# Mutational analysis of a minibinder against a bS18 acetyltransferase

The target is [ribosomal protein bS18]-alanine N-acetyltransferase from a Hydrogenedentes bacterium.

Target sequence: MTPANETTLCFVPLDKLHLDEVLAIEVEAYPEPWTRGMFRDEIRNKKSYFYVAFVEQALVGYGGFWLVLDEAHITSLTIRDTMRSRGLGRRLLEFIEDAARRSGARMTTLEVRESNYRARRLYNSAGYRIVGFRRGYYAKTDESAIVMLKEL

Starting binder sequence: EVKFSDLSPEKREAFYKKFPILKPLVEKHGVDLDPIFEYLQKKGKYSPSARKYIELLLRKLSKIAKEEGMSEEEFEEAFFKGMEDYLKER

Co-folded model of the target and the binder:
Amino acid sequence: MTPANETTLCFVPLDKLHLDEVLAIEVEAYPEPWTRGMFRDEIRNKKSYFYVAFVEQALVGYGGFWLVLDEAHITSLTIRDTMRSRGLGRRLLEFIEDAARRSGARMTTLEVRESNYRARRLYNSAGYRIVGFRRGYYAKTDESAIVMLKEL
Amino acid sequence: EVKFSDLSPEKREAFYKKFPILKPLVEKHGVDLDPIFEYLQKKGKYSPSARKYIELLLRKLSKIAKEEGMSEEEFEEAFFKGMEDYLKER
Repeated sequence: MTPANETTLCFVPLDKLHLDEVLAIEVEAYPEPWTRGMFRDEIRNKKSYFYVAFVEQALVGYGGFWLVLDEAHITSLTIRDTMRSRGLGRRLLEFIEDAARRSGARMTTLEVRESNYRARRLYNSAGYRIVGFRRGYYAKTDESAIVMLKEL
Repeated sequence: EVKFSDLSPEKREAFYKKFPILKPLVEKHGVDLDPIFEYLQKKGKYSPSARKYIELLLRKLSKIAKEEGMSEEEFEEAFFKGMEDYLKER
């Protein structure tokens, strides 16, 4: 238990001033990282609810969702590798779910790479269930996606 | 930049002529067509994220259309035809 880290964790909307650090994490974390333009699009998109996570002054992660009718489709959930195993991913997910409820969503959905076992364990432990499978979803790698859902 | 929700009744009916499958979704199920309408106005010039958002929306709409007795394939075919007709007139 790291109470000081828990009490200093905060979430704020994604802003253009965050983009350099977000991109540094994104490139490190994913084989097919988002571009700067894609993150800028999230800032301008009225249907996007996208946040960055800080521990004190350090940006440690980010994530968000698109509101699609009554469904919050999680578009990203990312914690800096050096900050993992501290419960921060779960706390970011819980924050995102609360934001989704406030936006009027009745459920959250997401796609996760079949090989991303860490993320799959997080979602499973948070009450997400598998509801589908999409072959070839990640076009560049031809990797399948698992579709998961949680009712809010 | 013109939202579907801001269209006159006459312009909405003209849109429904190309997309008859969408009318009951709006009138019976309260579906917000602004995202689809914005997408169509870009005439194929759209980002990968905008394309993914629309795909997710159409998937949700096809499930609602099932309640109106339309298969997923029928919905997709009708939407694609409406999109072709819309783009040809502009």

Every structure and outcome here reflects a computational prediction of the interface, and none is a laboratory measurement.

## 1. Y53D+L57V

Mutating binder helix 4 with Y53D+L57V gives a variant that ranks far below the starting design. Originally, Y53 lies against target K47, W66 and V68 and hydrogen-bonds to the L67 backbone, while binder L57 meets target V68 and L69. The variant cannot be placed reliably, probably because both side chains shrink and aspartate brings charge to a largely nonpolar patch. The starting design remains the incumbent.

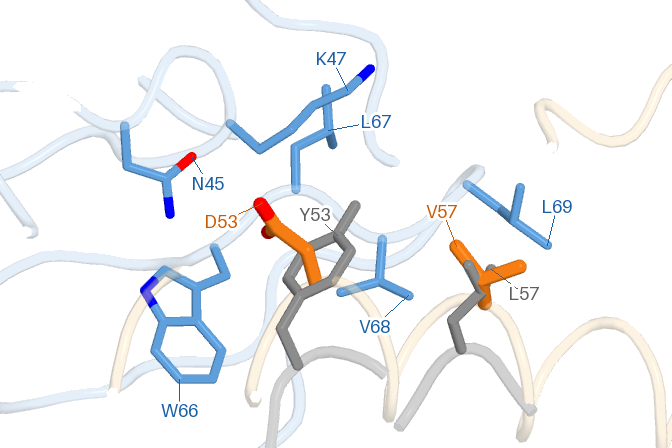
Y53D+L57V overlaid on the earlier pose near target K47, W66, V68 and L69, with old side chains gray, new ones orange and target residues blue. Here and below, any dashes link polar atoms that lie close in one sampled model; the text goes by what most predictions agree on, which may be fewer bonds.

## 2. D32Y+L57I

D32Y+L57I also ranks far worse. In the incumbent, loop residue D32 only grazes target K47, whereas binder L57 rests on target V68 and L69. No dependable binding arrangement emerges after mutation. Isoleucine branches closer to the backbone and may fit this helical site poorly, but the bulky tyrosine could also be responsible.

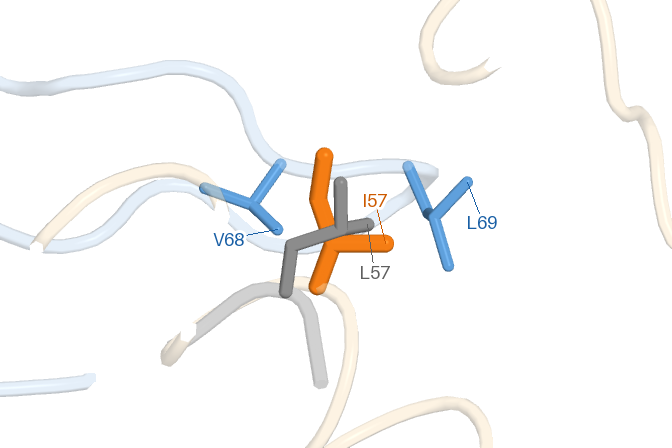
Binder L57I beside target V68 and L69.

## 3. K60R+F80K

K60R+F80K is predicted to boost binding and becomes the incumbent. On helix 4, K60 forms salt bridges with target D70 and E71. Arginine keeps the D70 bridge, gives up E71 and settles against target L69, which binder L61 now reaches too. Position 80, on helix 5, has no lasting target contact in either form. Better packing around L69 is thus a plausible cause, although the mutations are not tested separately.

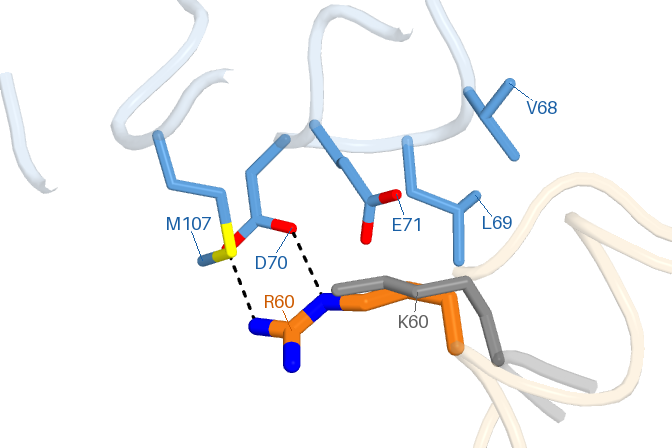
Binder K60R near target L69, D70 and E71.

## 4. L56I+R60M

With L56I+R60M, both on helix 4, the design ranks lower. Isoleucine touches the same target residues as leucine: W66, V68 and H73. Methionine lies against target V68, L69 and E71 but, being neutral, loses the D70 salt bridge, and binder L61 leaves target L69. Nonpolar contact may be a poor substitute for that charge pair, though the altered shape at position 56 could contribute.

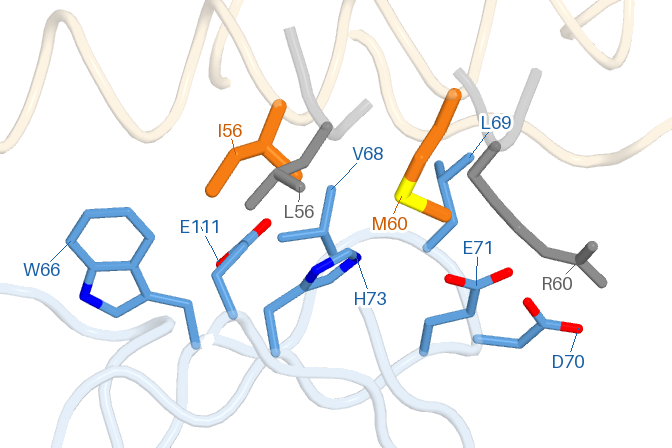
Binder L56I+R60M among target W66, V68, L69, D70 and H73.

## 5. Y39L+Y86F

Y39L+Y86F ranks higher, and both mutations are carried forward. Neither position, on helices 3 and 5 respectively, holds a target contact before or after. Elsewhere, binder R59 gains a salt bridge to target E111, and binder R60 adds packing against target E71 and M107. Replacing the tyrosines may adjust how the fold presents helix 4, but the contacts do not establish a mechanism.

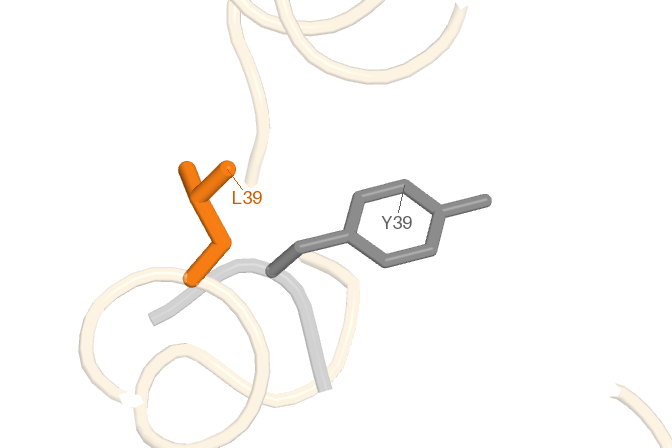
Binder Y39L, with no target residue near enough to draw.

## 6. K52R+E55W

The helix 4 pair K52R+E55W is predicted to diminish binding. Like lysine, R52 lies on target W66, pairs with E111 and hydrogen-bonds to Y137, and it adds a hydrogen bond to H73. Tryptophan replaces the salt bridge between binder E55 and target R134 with packing. Binder S49 loses target W66, while binder R59 escapes target R134 and gains a bridge to E71. Losing the acidic partner for R134 may outweigh the gains.

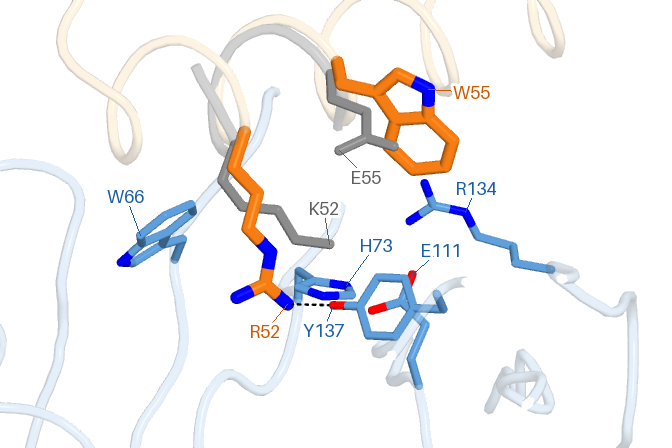
Binder K52R+E55W with target W66, H73, E111, R134 and Y137.

## 7. E38N+R60S

E38N+R60S ranks far lower than the incumbent. On helix 3, position 38 loses only a glancing contact with target K47. Binder R60, by contrast, bridges to target D70 and covers L69, E71 and M107, whereas the short serine only skims that region. This is the likelier source of the decline, which a new salt bridge from binder K63 to target E71 does not offset.

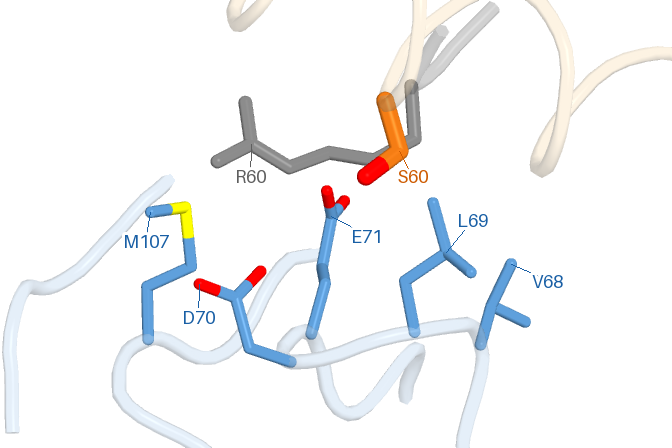
Binder R60S opposite target L69, D70, E71 and M107.

## 8. K52A+L57I

K52A+L57I, within helix 4, is predicted to diminish binding sharply. The variant has no credible docked position. Alanine cannot reproduce lysine's packing on target W66, salt bridge to E111 or hydrogen bond to Y137. However, L57I, facing target V68 and L69, also appears in variant 2 with a similar outcome, so the loss cannot be assigned to K52A alone.

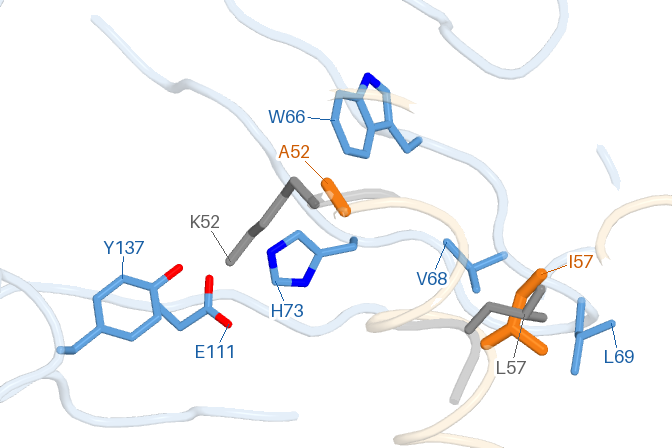
Binder K52A+L57I superimposed on the earlier pose, near target W66, V68, L69, E111 and Y137.

## 9. V31Y+L56M

The V31Y+L56M variant ranks worse. Loop residue V31 brushes target L69, while tyrosine packs against L69 and D70 and hydrogen-bonds to the latter. Binder M56 retains leucine's contacts with target W66, V68 and H73. The cost may lie elsewhere: binder R59 loses its bridge to target E111, binder R60 loses packing on target E71, and binder K3 approaches the similarly charged target K46.

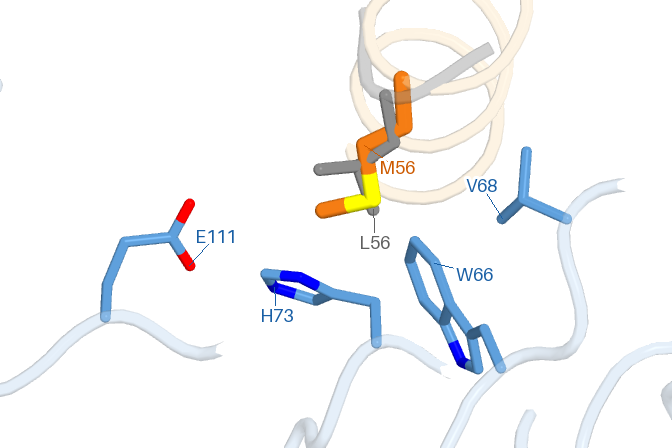
Binder L56M against target W66, V68 and H73.

## 10. D32F+L56D

D32F+L56D ranks far worse. Loop residue D32 has only marginal contact with target L69, but binder L56 sits on the strand surface formed by target W66, V68 and H73. The variant's placement is uncertain. Burying aspartate there would strip water from a charged group, a likely penalty whatever phenylalanine contributes.

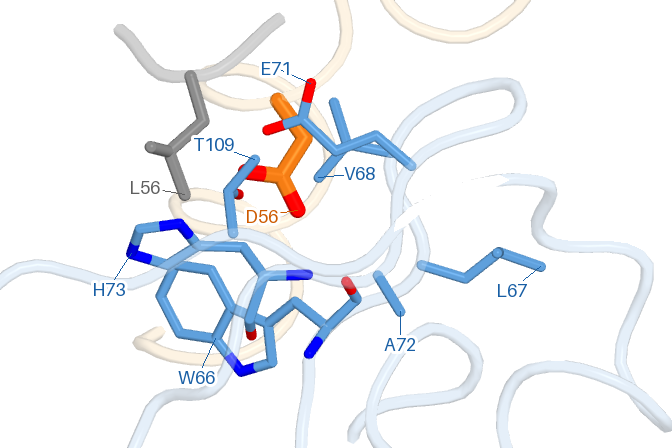
Binder L56D overlaid on the earlier pose, beside target W66, V68 and H73.

## 11. P35I+L56P

Combining P35I+L56P is predicted to diminish binding greatly. P35, on helix 3, lightly touches target K47 and L69 in the incumbent, and the variant yields no reliable complex. Proline at position 56 removes leucine's reach toward target W66, V68 and H73 and lacks the backbone hydrogen needed for helical bonding, so it may distort helix 4 itself.

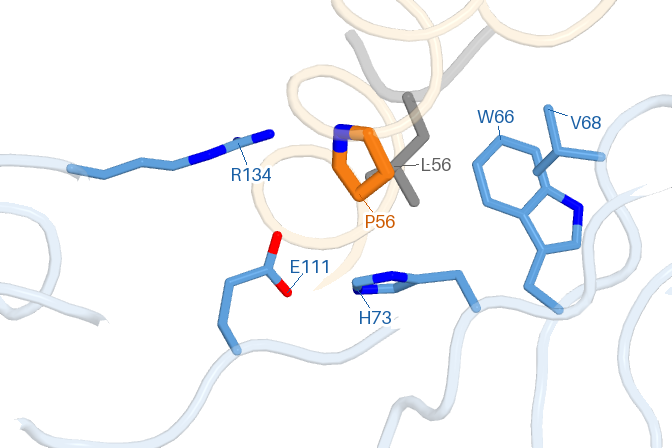
Binder L56P near target W66, V68 and H73.

## 12. K63R+M70V

K63R+M70V ranks better and becomes the incumbent. Where K63 on helix 4 has no persistent partner, arginine forms a salt bridge to target E71, perhaps helped by its longer reach and broader charged group. Binder loop position 70 makes no stable target contact as either residue. The new bridge plausibly explains the gain, which comes despite binder E55 nearing the acidic target E111, but an indirect effect of M70V remains possible.

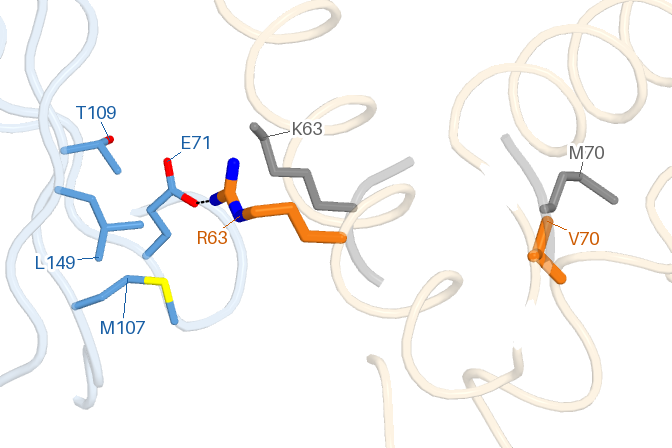
Binder K63R+M70V with target E71, M107, T109 and L149.

## 13. E1M+S49N

E1M+S49N ranks about level with the incumbent and is not retained. The binder's first residue has no sustained target contact in either form, and asparagine at position 49 on helix 4 rests on target W66 as serine does. The similar contacts are consistent with the similar rank.

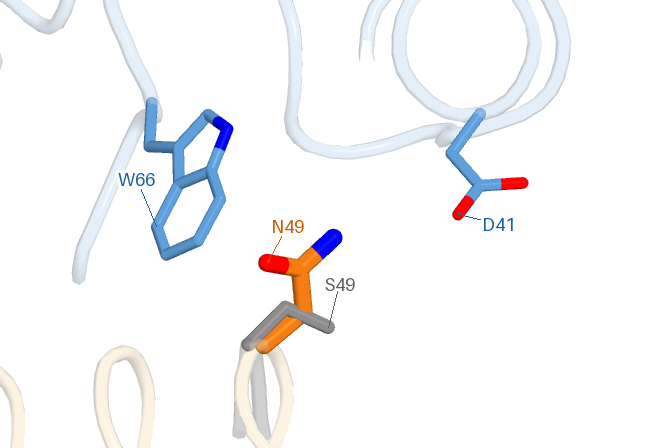
Binder S49N near target D41 and W66.

## 14. E55D+L56Q

With E55D+L56Q on helix 4, the design ranks far lower. Aspartate preserves the salt bridge to target R134. Glutamine keeps target V68 and H73 and hydrogen-bonds to E111, but loses W66. Binder S49 also leaves that tryptophan, and binder K52 and R59 both lose their bridges to target E111. A polar residue at position 56 may therefore disturb both the packing and the neighboring charge pairs.

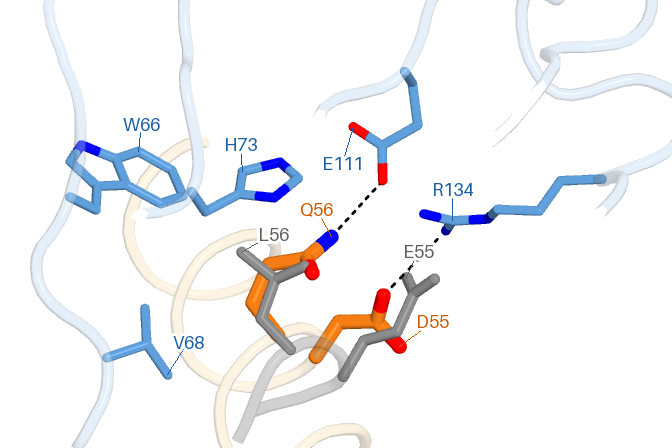
Binder E55D+L56Q among target W66, V68, H73, E111 and R134.

## 15. R59H+R60K

R59H+R60K, again on helix 4, is predicted to diminish binding substantially. Histidine avoids arginine's proximity to the positive target R134 but forfeits the E111 salt bridge. Binder K60 pairs with target D70 and E71 yet no longer reaches M107. Binder V31 gains packing on target L69, and binder E55 is no longer close to target E111. The lost bridge and M107 contact probably outweigh these changes, and the incumbent stands.

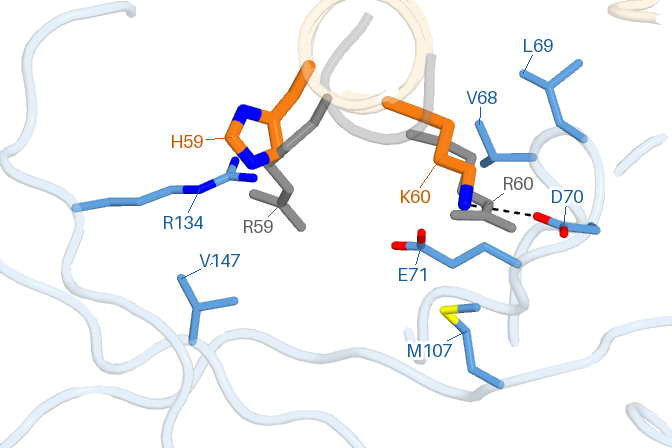
Binder R59H+R60K near target D70, E71, M107 and R134.

## The resulting design

Variant 12 is the best overall and ranks far higher than the start, carrying Y39L+K60R+K63R+M70V+F80K+Y86F. Its interface is predicted with confidence.

Final binder sequence: EVKFSDLSPEKREAFYKKFPILKPLVEKHGVDLDPIFELLQKKGKYSPSARKYIELLLRRLSRIAKEEGVSEEEFEEAFKKGMEDFLKER

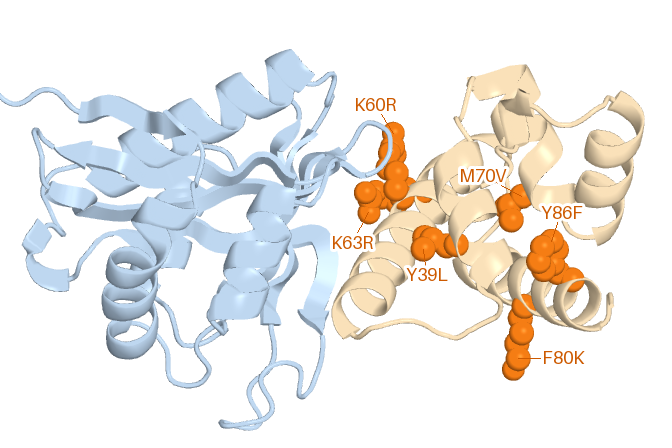
The final complex, with the target pale blue, the binder pale orange and side chains that differ from the start as orange spheres.

## What the predictions favor

Binder helix 4 carries the interface, although mutations away from the target can also improve the rank. Because every variant combines mutations, preferences at single positions are inferences.

The predictions favor a hydrophobic center, with aromatic Y53 and leucines 56, 57 and 61 covering target W66, V68, L69 and H73. Around it they favor long, charged side chains: binder K52 and R59 for target E111, binder E55 for target R134, and binder R60 and R63 for target D70 and E71 respectively. Binder position 49 appears to accept either serine or asparagine.

The changes to avoid in the binder are charge, polarity or proline in the hydrophobic center, and removal of the surrounding salt bridges, even in exchange for extra packing. Leucine remains the preferred side chain at positions 56 and 57, where every variant carrying a replacement, however conservative, ranks lower.